# Side-chain swaps in a nanobody against exodeoxyribonuclease 7

The target was the exodeoxyribonuclease 7 small subunit from Planctomycetota.

Target sequence: MAKTSIEKTSDKVGDASSAGPAISNLGYEDAMKQLESIVDQLESGAISLEESLKAFERGRALSNHCRGILDNATKRIQTLTADALSKQEPE

Starting nanobody, numbered sequentially along the chain: QVQLVESGGGLVQAGGSLRLSCAASGNIYVINTMGWYRQTPGSQRELVATIKIQIFGNAGNTNYVDSVKGRFTISGDNAKNTVYLQMSSLKPEDTAVYYCNLVQYYRRRGSADEYWGQGTQVTVSS

Predicted complex (target, then binder):
């Protein structure tokens, strides 16, 4: 199961049933909405073990993708804050 | 963003059959409800049939308006986010514009997005 390889080969034609772009192309909000949908399906309890594993695998890939986006956003915020503070030094 | 494209409408004689298709594209969630509504001039849009679409799992629940039970069948191809309406034993009163509908419910947010197709004309001549 792919977790940290969000930039691996896109989940292209294999995820056509999910419609829309591959996971790597989703922004944070769209990825979170997709993740919520998978959680809802898993919580329904009306799917086979095999299908649950497939859904879980996609959910983990989405979770890892979201984490990567947040990590990058955190680093950018820290850089911007440090830069802004050095420029806003009062007289 | 979700787009719905209907096809399969047309002119058919009473007693005949048609199959409508609706393909959904865009950011489609793994659980959604798709369906068909119809509308005649001067009337409100009427529910015809719905089906729950699940990308992981078996066929979802279907519902039909009483006037089409036994004559129309809704089915889905979960892999393609496509639903079909097989219409049989068509009657002139089935003449209408048929619209595809998709609803994606966001349980945590308590909200939903609803999408409509452009419609396809079905005309049943006697």
């Amino acid at each position: 199961m792919a977790k940290t390889s969000i930039e691996k080969t896109s989940d292209k034609v294999g995820d056509a049933s999910s419609a829309g772009p591959a996971i790597s192309n989703l922004g944070y909000e769209d990825a979170m909405k997709q993740l919520e949908s998978i959680v809802d399906q898993l919580e329904s309890g009306a799917i086979s073990l095999e299908e649950s594993l497939k859904a879980f695998e996609r959910g983990r890939a989405l979770s890892n993708h979201c984490r990567g986006i947040l990590d990058n956003a955190t680093k950018r915020i820290q850089t911007l804050t440090a830069d802004a503070l050095s420029k806003q030094e009062p007289e | 963003q979700v787009q719905l494209v209907e096809s399969g409408g047309g002119l058919v004689q009473a007693g005949g059959s048609l199959r409508l298709s609706c393909a959904a594209s865009g950011n489609i969630y793994v659980i959604n409800t798709m369906g068909w509504y119809r509308q005649t001039p001067g009337s409100q849009r009427e529910l015809v049939a719905t089906i729950k679409i699940q990308i992981f799992g078996n066929a979802g629940n279907t519902n039909y308006v009483d006037s089409v039970k036994g004559r129309f069948t809704i089915s889905g191809d979960n892999a393609k986010n496509t639903v079909y309406l097989q219409m049989s034993s068509l009657k002139p009163e089935d003449t209408a514009v048929y619209y595809c509908n998709l609803v994606q419910y966001y349980r945590r947010r308590g909200s939903a997005d609803e999408y409509w197709g452009q419609g396809t004309q079905v005309t049943v001549s006697s």

All structures and outcomes below are computed predictions, and none was checked by experiment.

## Step 1: V30H and R109W

The nanobody's Val30 in CDR1 became histidine, and Arg109 in CDR3 became tryptophan. Neither had assignable contacts, because the starting design had no reliable placement on the target. Predicted affinity fell. The variant was also unplaced, leaving the cause unknown.

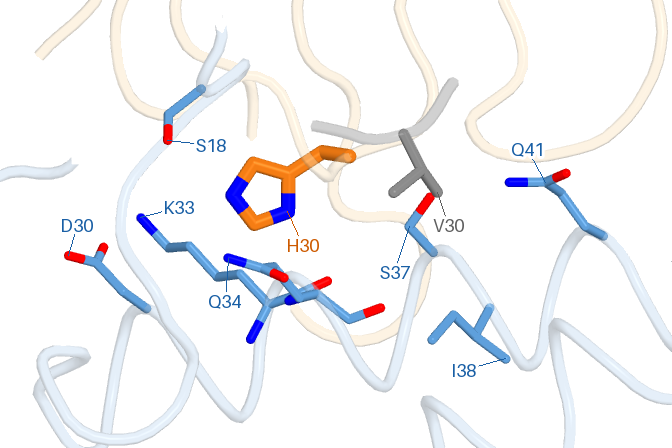
V30H near target Lys33, Gln34 and Ser37, with the old side chain gray, the new one orange and target residues blue. The close-ups each come from a single predicted structure, whose polar contacts are dashed; the text counts only contacts that most of the models share.

## Step 2: F56S, G57L and R109Y

In the still unplaced starting nanobody, CDR2 exchanged Phe56 for serine and Gly57 for leucine, while Arg109 became tyrosine. These swaps were expected to hurt. Moving bulk along CDR2 and removing a CDR3 charge produced no dependable binding mode.

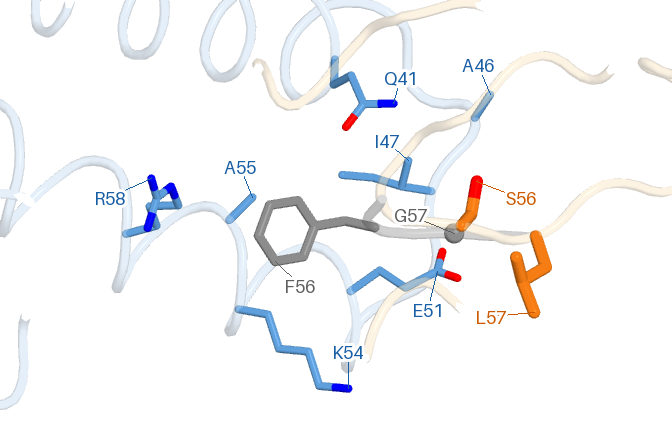
F56S and G57L with target Ile47, Glu51, Lys54 and Ala55.

## Step 3: F56Q and Y105W

The nanobody's Phe56 became polar glutamine, and Tyr105 in CDR3 grew to tryptophan. Neither had known partners. The pair was predicted to weaken binding, and the complex remained too uncertain to show why.

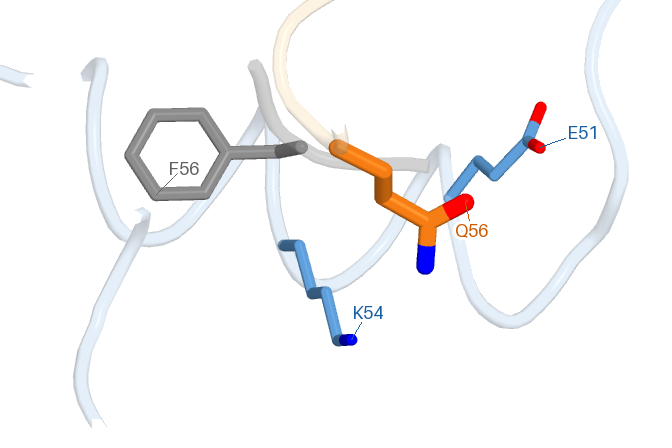
F56Q with target Glu51 and Lys54, the old binder overlaid on the new pose.

## Step 4: G26D and G57L

Two nanobody glycines without established contacts gained side chains: aspartate at 26 in CDR1 and leucine at 57 in CDR2. Predicted affinity dropped. Replacing glycine restricts the shapes a loop can adopt, but no trustworthy structure emerged to test that explanation.

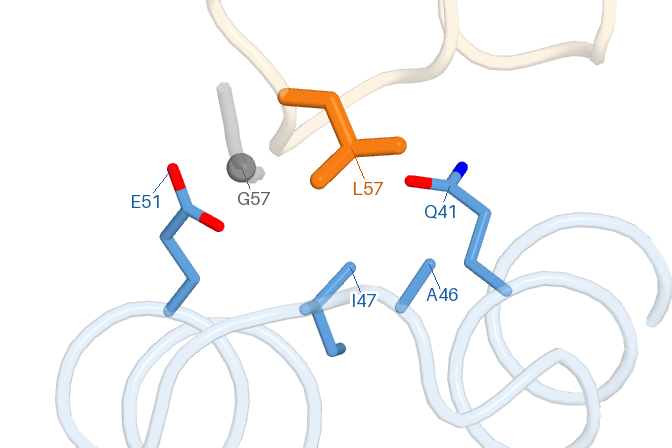
G57L with target Gln41, Ala46, Ile47 and Glu51.

## Step 5: F56D, Y105L and R107D

Aspartates replaced the nanobody's Phe56 and CDR3 Arg107, and leucine replaced Tyr105, all without defined partners. The combination was predicted to diminish binding and gave no settled placement. Added negative charge may have suited this acidic target poorly. The starting design remained the current lead.

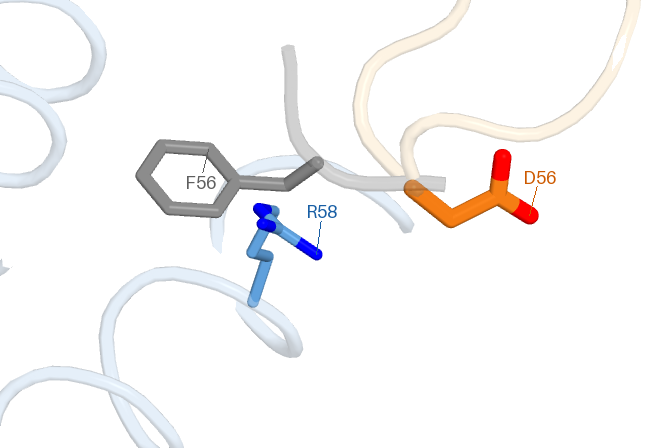
F56D with target Arg58, the old binder overlaid on the new pose.

## Step 6: Y29W and Q54N

The nanobody's Tyr29 in CDR1 was enlarged to tryptophan, and Gln54 in CDR2 was shortened to asparagine. Neither had an established contact. Predicted affinity rose sharply, and this variant became the current lead.

The nanobody now had a credible position on the target's helices. Trp29 lay against target Gln34, Ile38 and Arg58, while Asn54 rested against target Gln41. A broad ring can cover both aliphatic surface and the flat ends of glutamine and arginine, and the shorter amide may have eased the fit of CDR2. Their separate contributions were unknown.

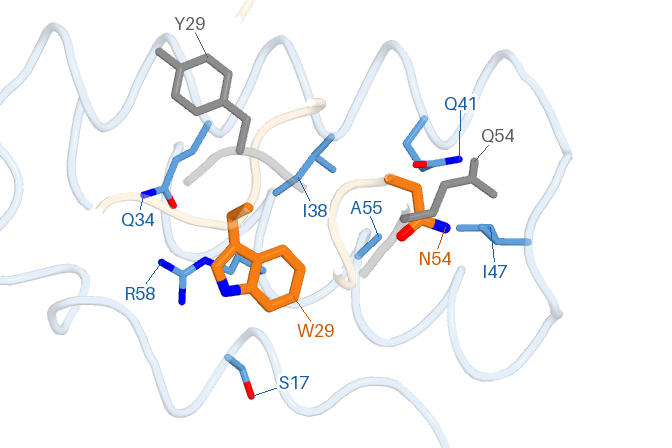
Y29W and Q54N with target Gln34, Ile38, Gln41 and Arg58.

## Step 7: W29D, R107I and D113M

Aspartate replaced the nanobody's Trp29, which covered target Gln34, Ile38 and Arg58. In CDR3, isoleucine replaced Arg107, salt-bridged to target Asp40 and Glu43, and methionine replaced Asp113, paired with target Lys33. The swaps were expected to hurt severely. No reliable placement survived, plausibly because a large ring and two complementary charges disappeared together.

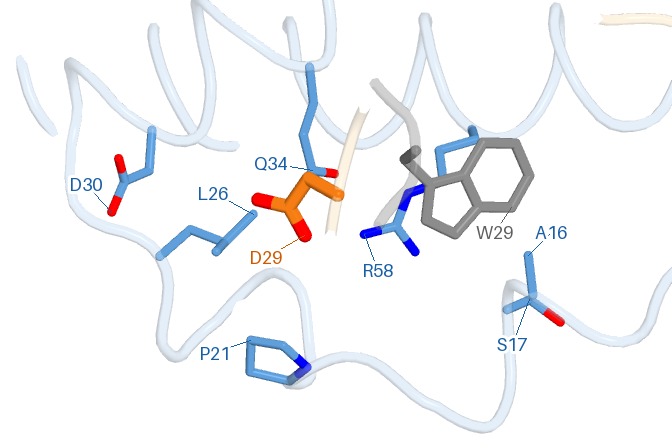
W29D with target Asp30, Gln34 and Arg58, the variant overlaid on the earlier pose.

## Step 8: I28S, N58F and R107H

The nanobody's Ile28 in CDR1, which grazed target Gln34, became serine. Asn58 in CDR2, hydrogen-bonded to target Glu51, became phenylalanine, and Arg107 became histidine. Predicted affinity fell steeply, and the docking became uncertain. Phenylalanine's side chain cannot donate that hydrogen bond, and short, mostly neutral histidine was probably a poor partner for target Asp40 and Glu43.

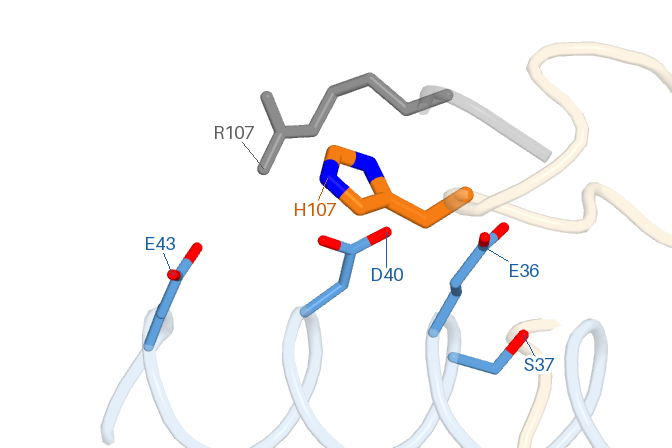
R107H with target Asp40 and Glu43, the variant overlaid on the earlier pose.

## Step 9: N54D, Y106W and R109P

The nanobody's Asn54, beside target Gln41, became aspartate. In CDR3, Tyr106, against target Lys33, became tryptophan, and Arg109, salt-bridged to target Glu29 and Glu36, became proline. Together they were predicted to weaken binding.

Asp54 added a hydrogen bond to Gln41 and Trp106 still met Lys33, but Pro109 made no lasting contact. The nanobody shifted, and its Asn27, Val30 and Arg108 lost contacts with target Gln34, Ser37 and Glu36, respectively. These losses and the missing salt bridges probably outweighed the new bond.

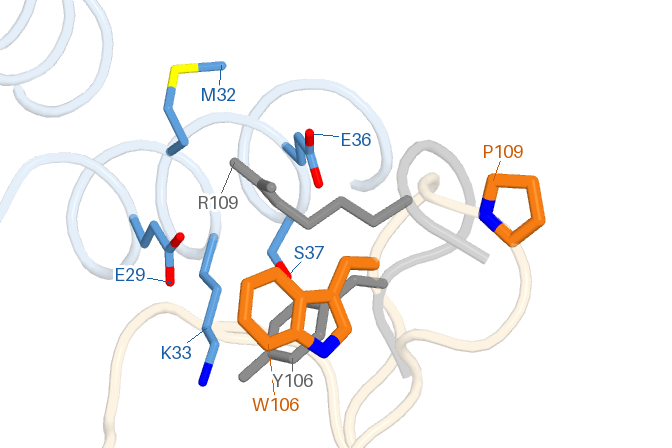
Y106W and R109P with target Glu29, Lys33 and Glu36.

## Step 10: F56I and Y106L

Two nanobody rings became branched aliphatic side chains. Phe56 had nestled among target Ile47, Glu51, Lys54 and Ala55, and Tyr106 had lain against target Lys33. A large fall in affinity was predicted, with no dependable complex. Hydrophobicity alone appeared insufficient at one or both sites, perhaps because flat rings fit better along lysine side chains.

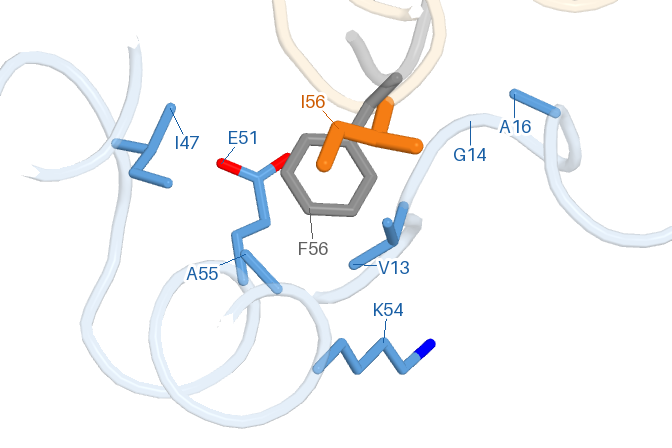
F56I with target Ile47, Glu51, Lys54 and Ala55, the variant overlaid on the earlier pose.

## Step 11: N27D and N54S

Aspartate replaced the nanobody's CDR1 Asn27, hydrogen-bonded to target Gln34, and serine replaced Asn54, next to target Gln41. Though modest, the swaps were predicted to diminish binding greatly, and the placement dissolved. The new charge may have been unwelcome, or serine too small to support the Gln41 contact.

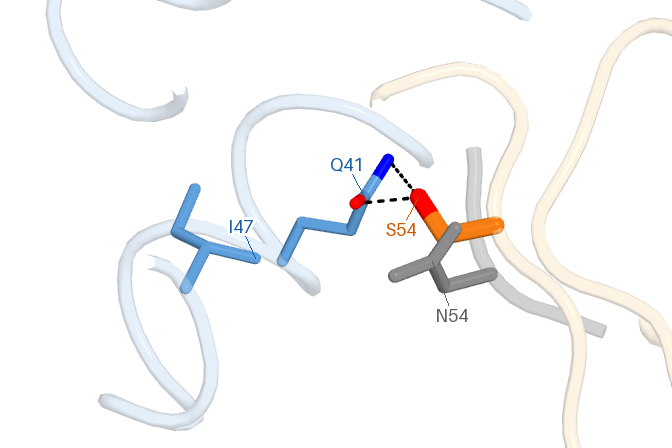
N54S with target Gln41 and Ile47.

## Step 12: N58F and D113N

The nanobody's Asn58, bonded to target Glu51, became phenylalanine, while Asp113, paired with target Lys33, became neutral asparagine. Predicted affinity plunged, leaving no credible docking. Polar partnerships in two different loops had been removed, and either could have been decisive. The step 6 design stayed the current lead.

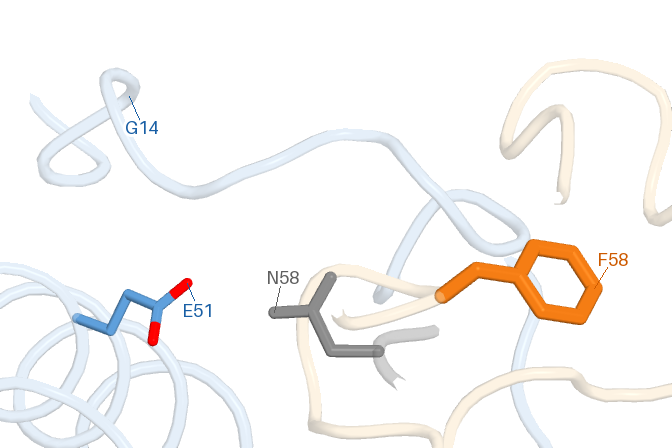
N58F with target Gly14 and Glu51.

## Step 13: I28R and W29Y

The nanobody's Ile28, only brushing target Gln34, became arginine. Trp29, against target Gln34, Ile38 and Arg58, returned to tyrosine. The pair was predicted to strengthen binding and was carried forward with Asn54 as the current lead.

Arg28 reached Ala19 in a target loop, and Tyr29 kept Gln34 and Arg58 but gave up Ile38. Nanobody Ile31 gained a backbone hydrogen bond to target Ser37 and a contact with target Asp40. Meanwhile, nanobody Asn27 lost its bond to Gln34, and Arg108 left target Glu36. CDR1 seemed to have settled more favorably against the helix, and tryptophan was evidently dispensable in this setting.

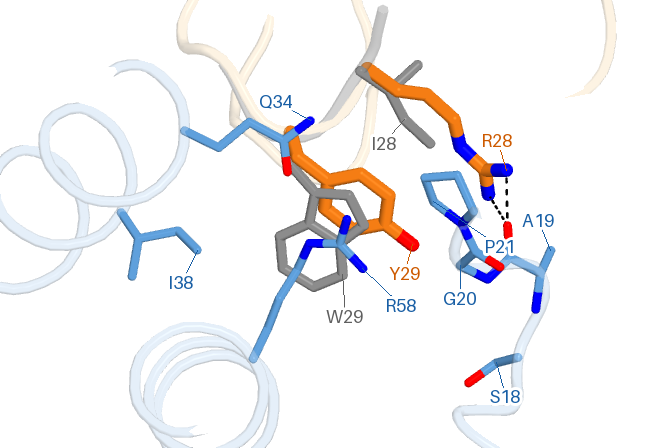
I28R and W29Y with target Ala19, Gln34, Ile38 and Arg58.

## Step 14: Y29Q and F56N

Amides replaced the nanobody's Tyr29, against target Gln34 and Arg58, and Phe56, against target Glu51, Lys54 and Ala55. This was expected to hurt badly. The variant could not be placed reliably, suggesting that these polar surroundings needed broad ring surfaces more than extra hydrogen-bonding groups.

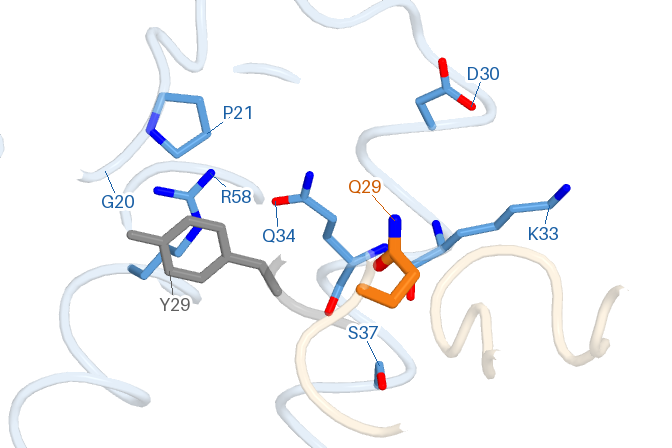
Y29Q with target Gln34 and Arg58, the variant overlaid on the earlier pose.

## Step 15: R28I and D113E

The nanobody's Arg28, touching target Ala19, reverted to isoleucine, and Asp113, salt-bridged to target Lys33, lengthened to glutamate. Predicted affinity fell far, and the binding mode became unclear. Ile28 had been tolerated beside Trp29, so tyrosine may have depended on Arg28. Alternatively, glutamate may have held its charge at the wrong distance.

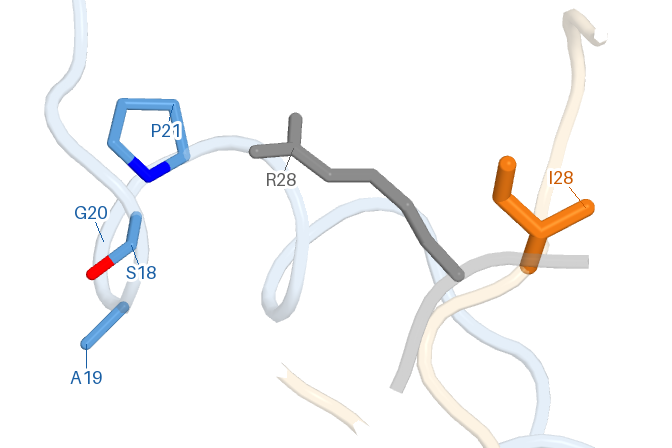
R28I with target Ser18, Ala19, Gly20 and Pro21.

## Step 16: Y29L and I31D

Leucine replaced the nanobody's Tyr29, beside target Gln34 and Arg58. Aspartate replaced Ile31 in CDR1, which touched target Asp40 and Gln41 and made a backbone bond to Ser37. The swaps were predicted to weaken binding drastically, and no firm placement remained. Besides the loss of a ring, repulsion between the new aspartate and target Asp40 was a likely cause.

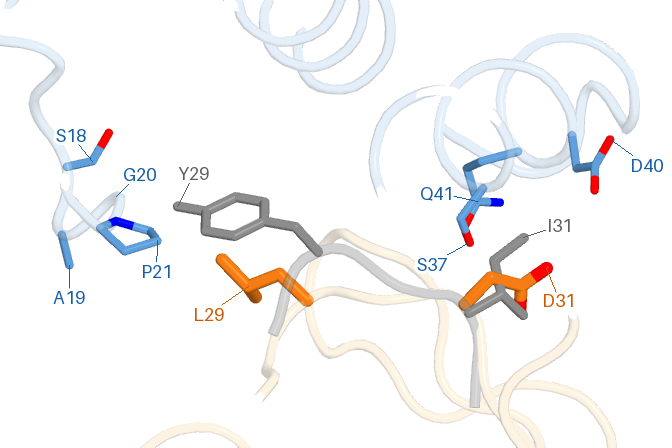
Y29L and I31D with target Ser37, Asp40 and Gln41, the variant overlaid on the earlier pose.

## Step 17: R28K, Y29E and F56Y

The nanobody's Arg28, at target Ala19, became lysine, and Tyr29, at target Gln34 and Arg58, became glutamate. Phe56, at target Glu51, Lys54 and Ala55, became tyrosine. Predicted affinity dropped heavily, with no convincing complex. Losing the ring at 29 was the most radical change, although the two conservative swaps could not be cleared.

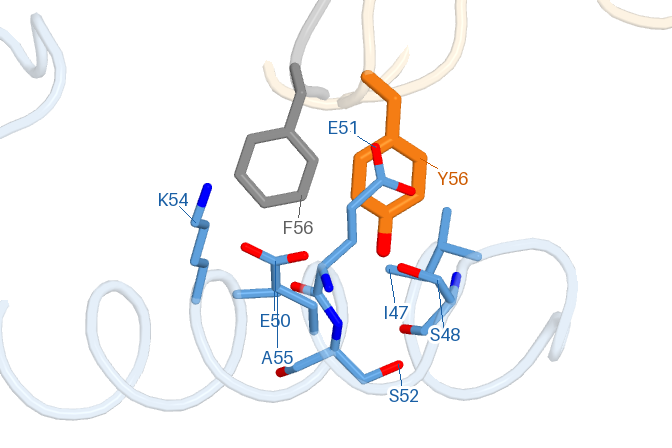
F56Y with target Glu51, Lys54 and Ala55, the variant overlaid on the earlier pose.

## Step 18: I53L, Y106F and A112S

The nanobody's Ile53 in CDR2 became leucine and Ala112 in CDR3 became serine; neither had a persistent target contact. Tyr106, against target Lys33, became phenylalanine. The trio was predicted to boost binding, and all three swaps entered the current lead.

Phe106 still lay against Lys33, so that contact did not need the hydroxyl. Leu53 and Ser112 made no stable contact. The contacts did not explain the gain, which may have come from subtle changes in loop shape.

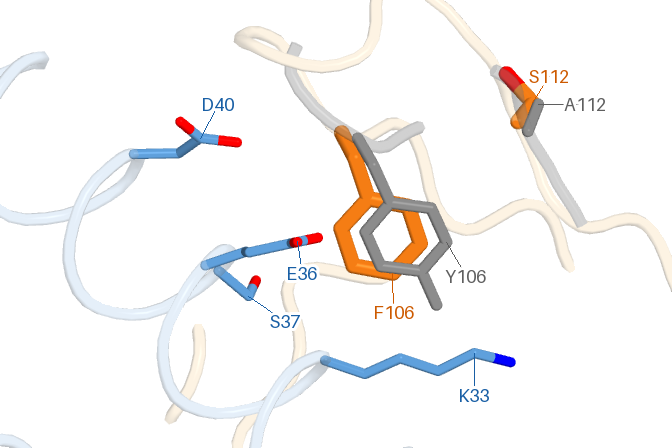
Y106F and A112S with target Lys33, Glu36, Ser37 and Asp40.

## Step 19: N54T and R108M

Threonine replaced the nanobody's Asn54, now only skimming target Gln41 and Ile47. Methionine replaced CDR3 Arg108, salt-bridged to target Glu43. The pair was predicted to diminish binding severely, and the placement was lost. Methionine could not supply the charge, and branched threonine may have distorted CDR2.

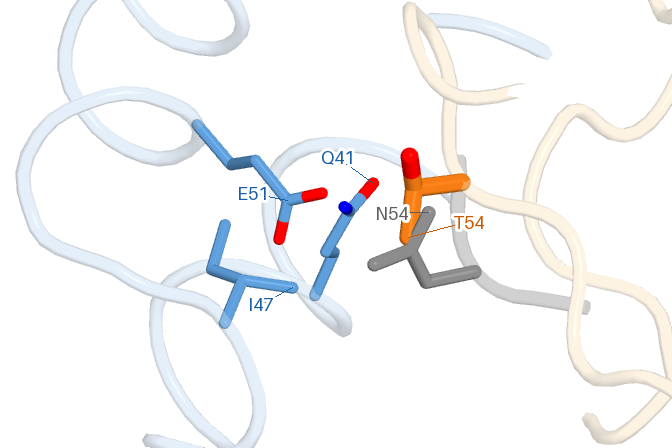
N54T with target Gln41, Ile47 and Glu51.

## The design carrying I28R, I53L, Q54N, Y106F and A112S

The step 18 design was the best overall. Its predicted affinity was far above that of the start, although its modelled interface was only moderately certain.

Final sequence: QVQLVESGGGLVQAGGSLRLSCAASGNRYVINTMGWYRQTPGSQRELVATIKLNIFGNAGNTNYVDSVKGRFTISGDNAKNTVYLQMSSLKPEDTAVYYCNLVQYFRRRGSSDEYWGQGTQVTVSS

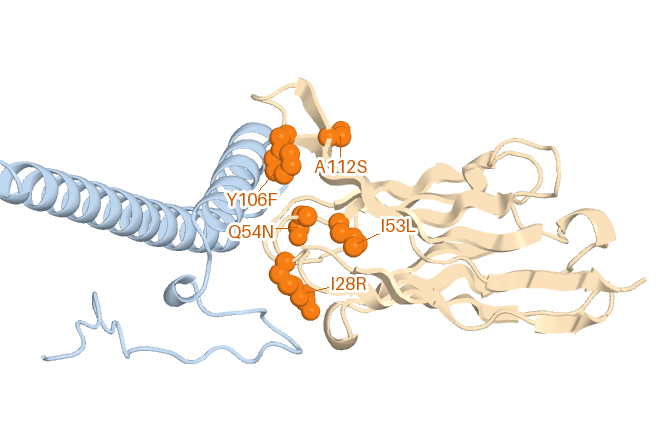
The final complex, with the target pale blue, the nanobody pale orange and side chains differing from the start as orange spheres.

## What the predictions favor against this target

Every step combined swaps, so preferences at single positions are inferences. The predictions favor aromatic rings at three nanobody sites: tyrosine or tryptophan at 29 against target Gln34 and Arg58, Phe56 against target Glu51, Lys54 and Ala55, and phenylalanine or tyrosine at 106 against target Lys33.

Between these, the nanobody's aliphatic Val30, Ile31 and Ile55 covered the target helix from Gln34 to Gln41, with backbone hydrogen bonds from Ile31 to target Ser37 and from Ile55 to target Gln41. The predictions also favor asparagine at nanobody positions 54 and 58, the latter bonding to target Glu51, and Arg28 alongside Tyr29.

In CDR3 they favor complementary charges: Arg107 and Arg108 for target Glu43, Arg109 for target Glu36, and Asp113 for target Lys33. They argue against removing these charges, replacing the three rings with nonaromatic side chains, or placing an acid near target Asp40.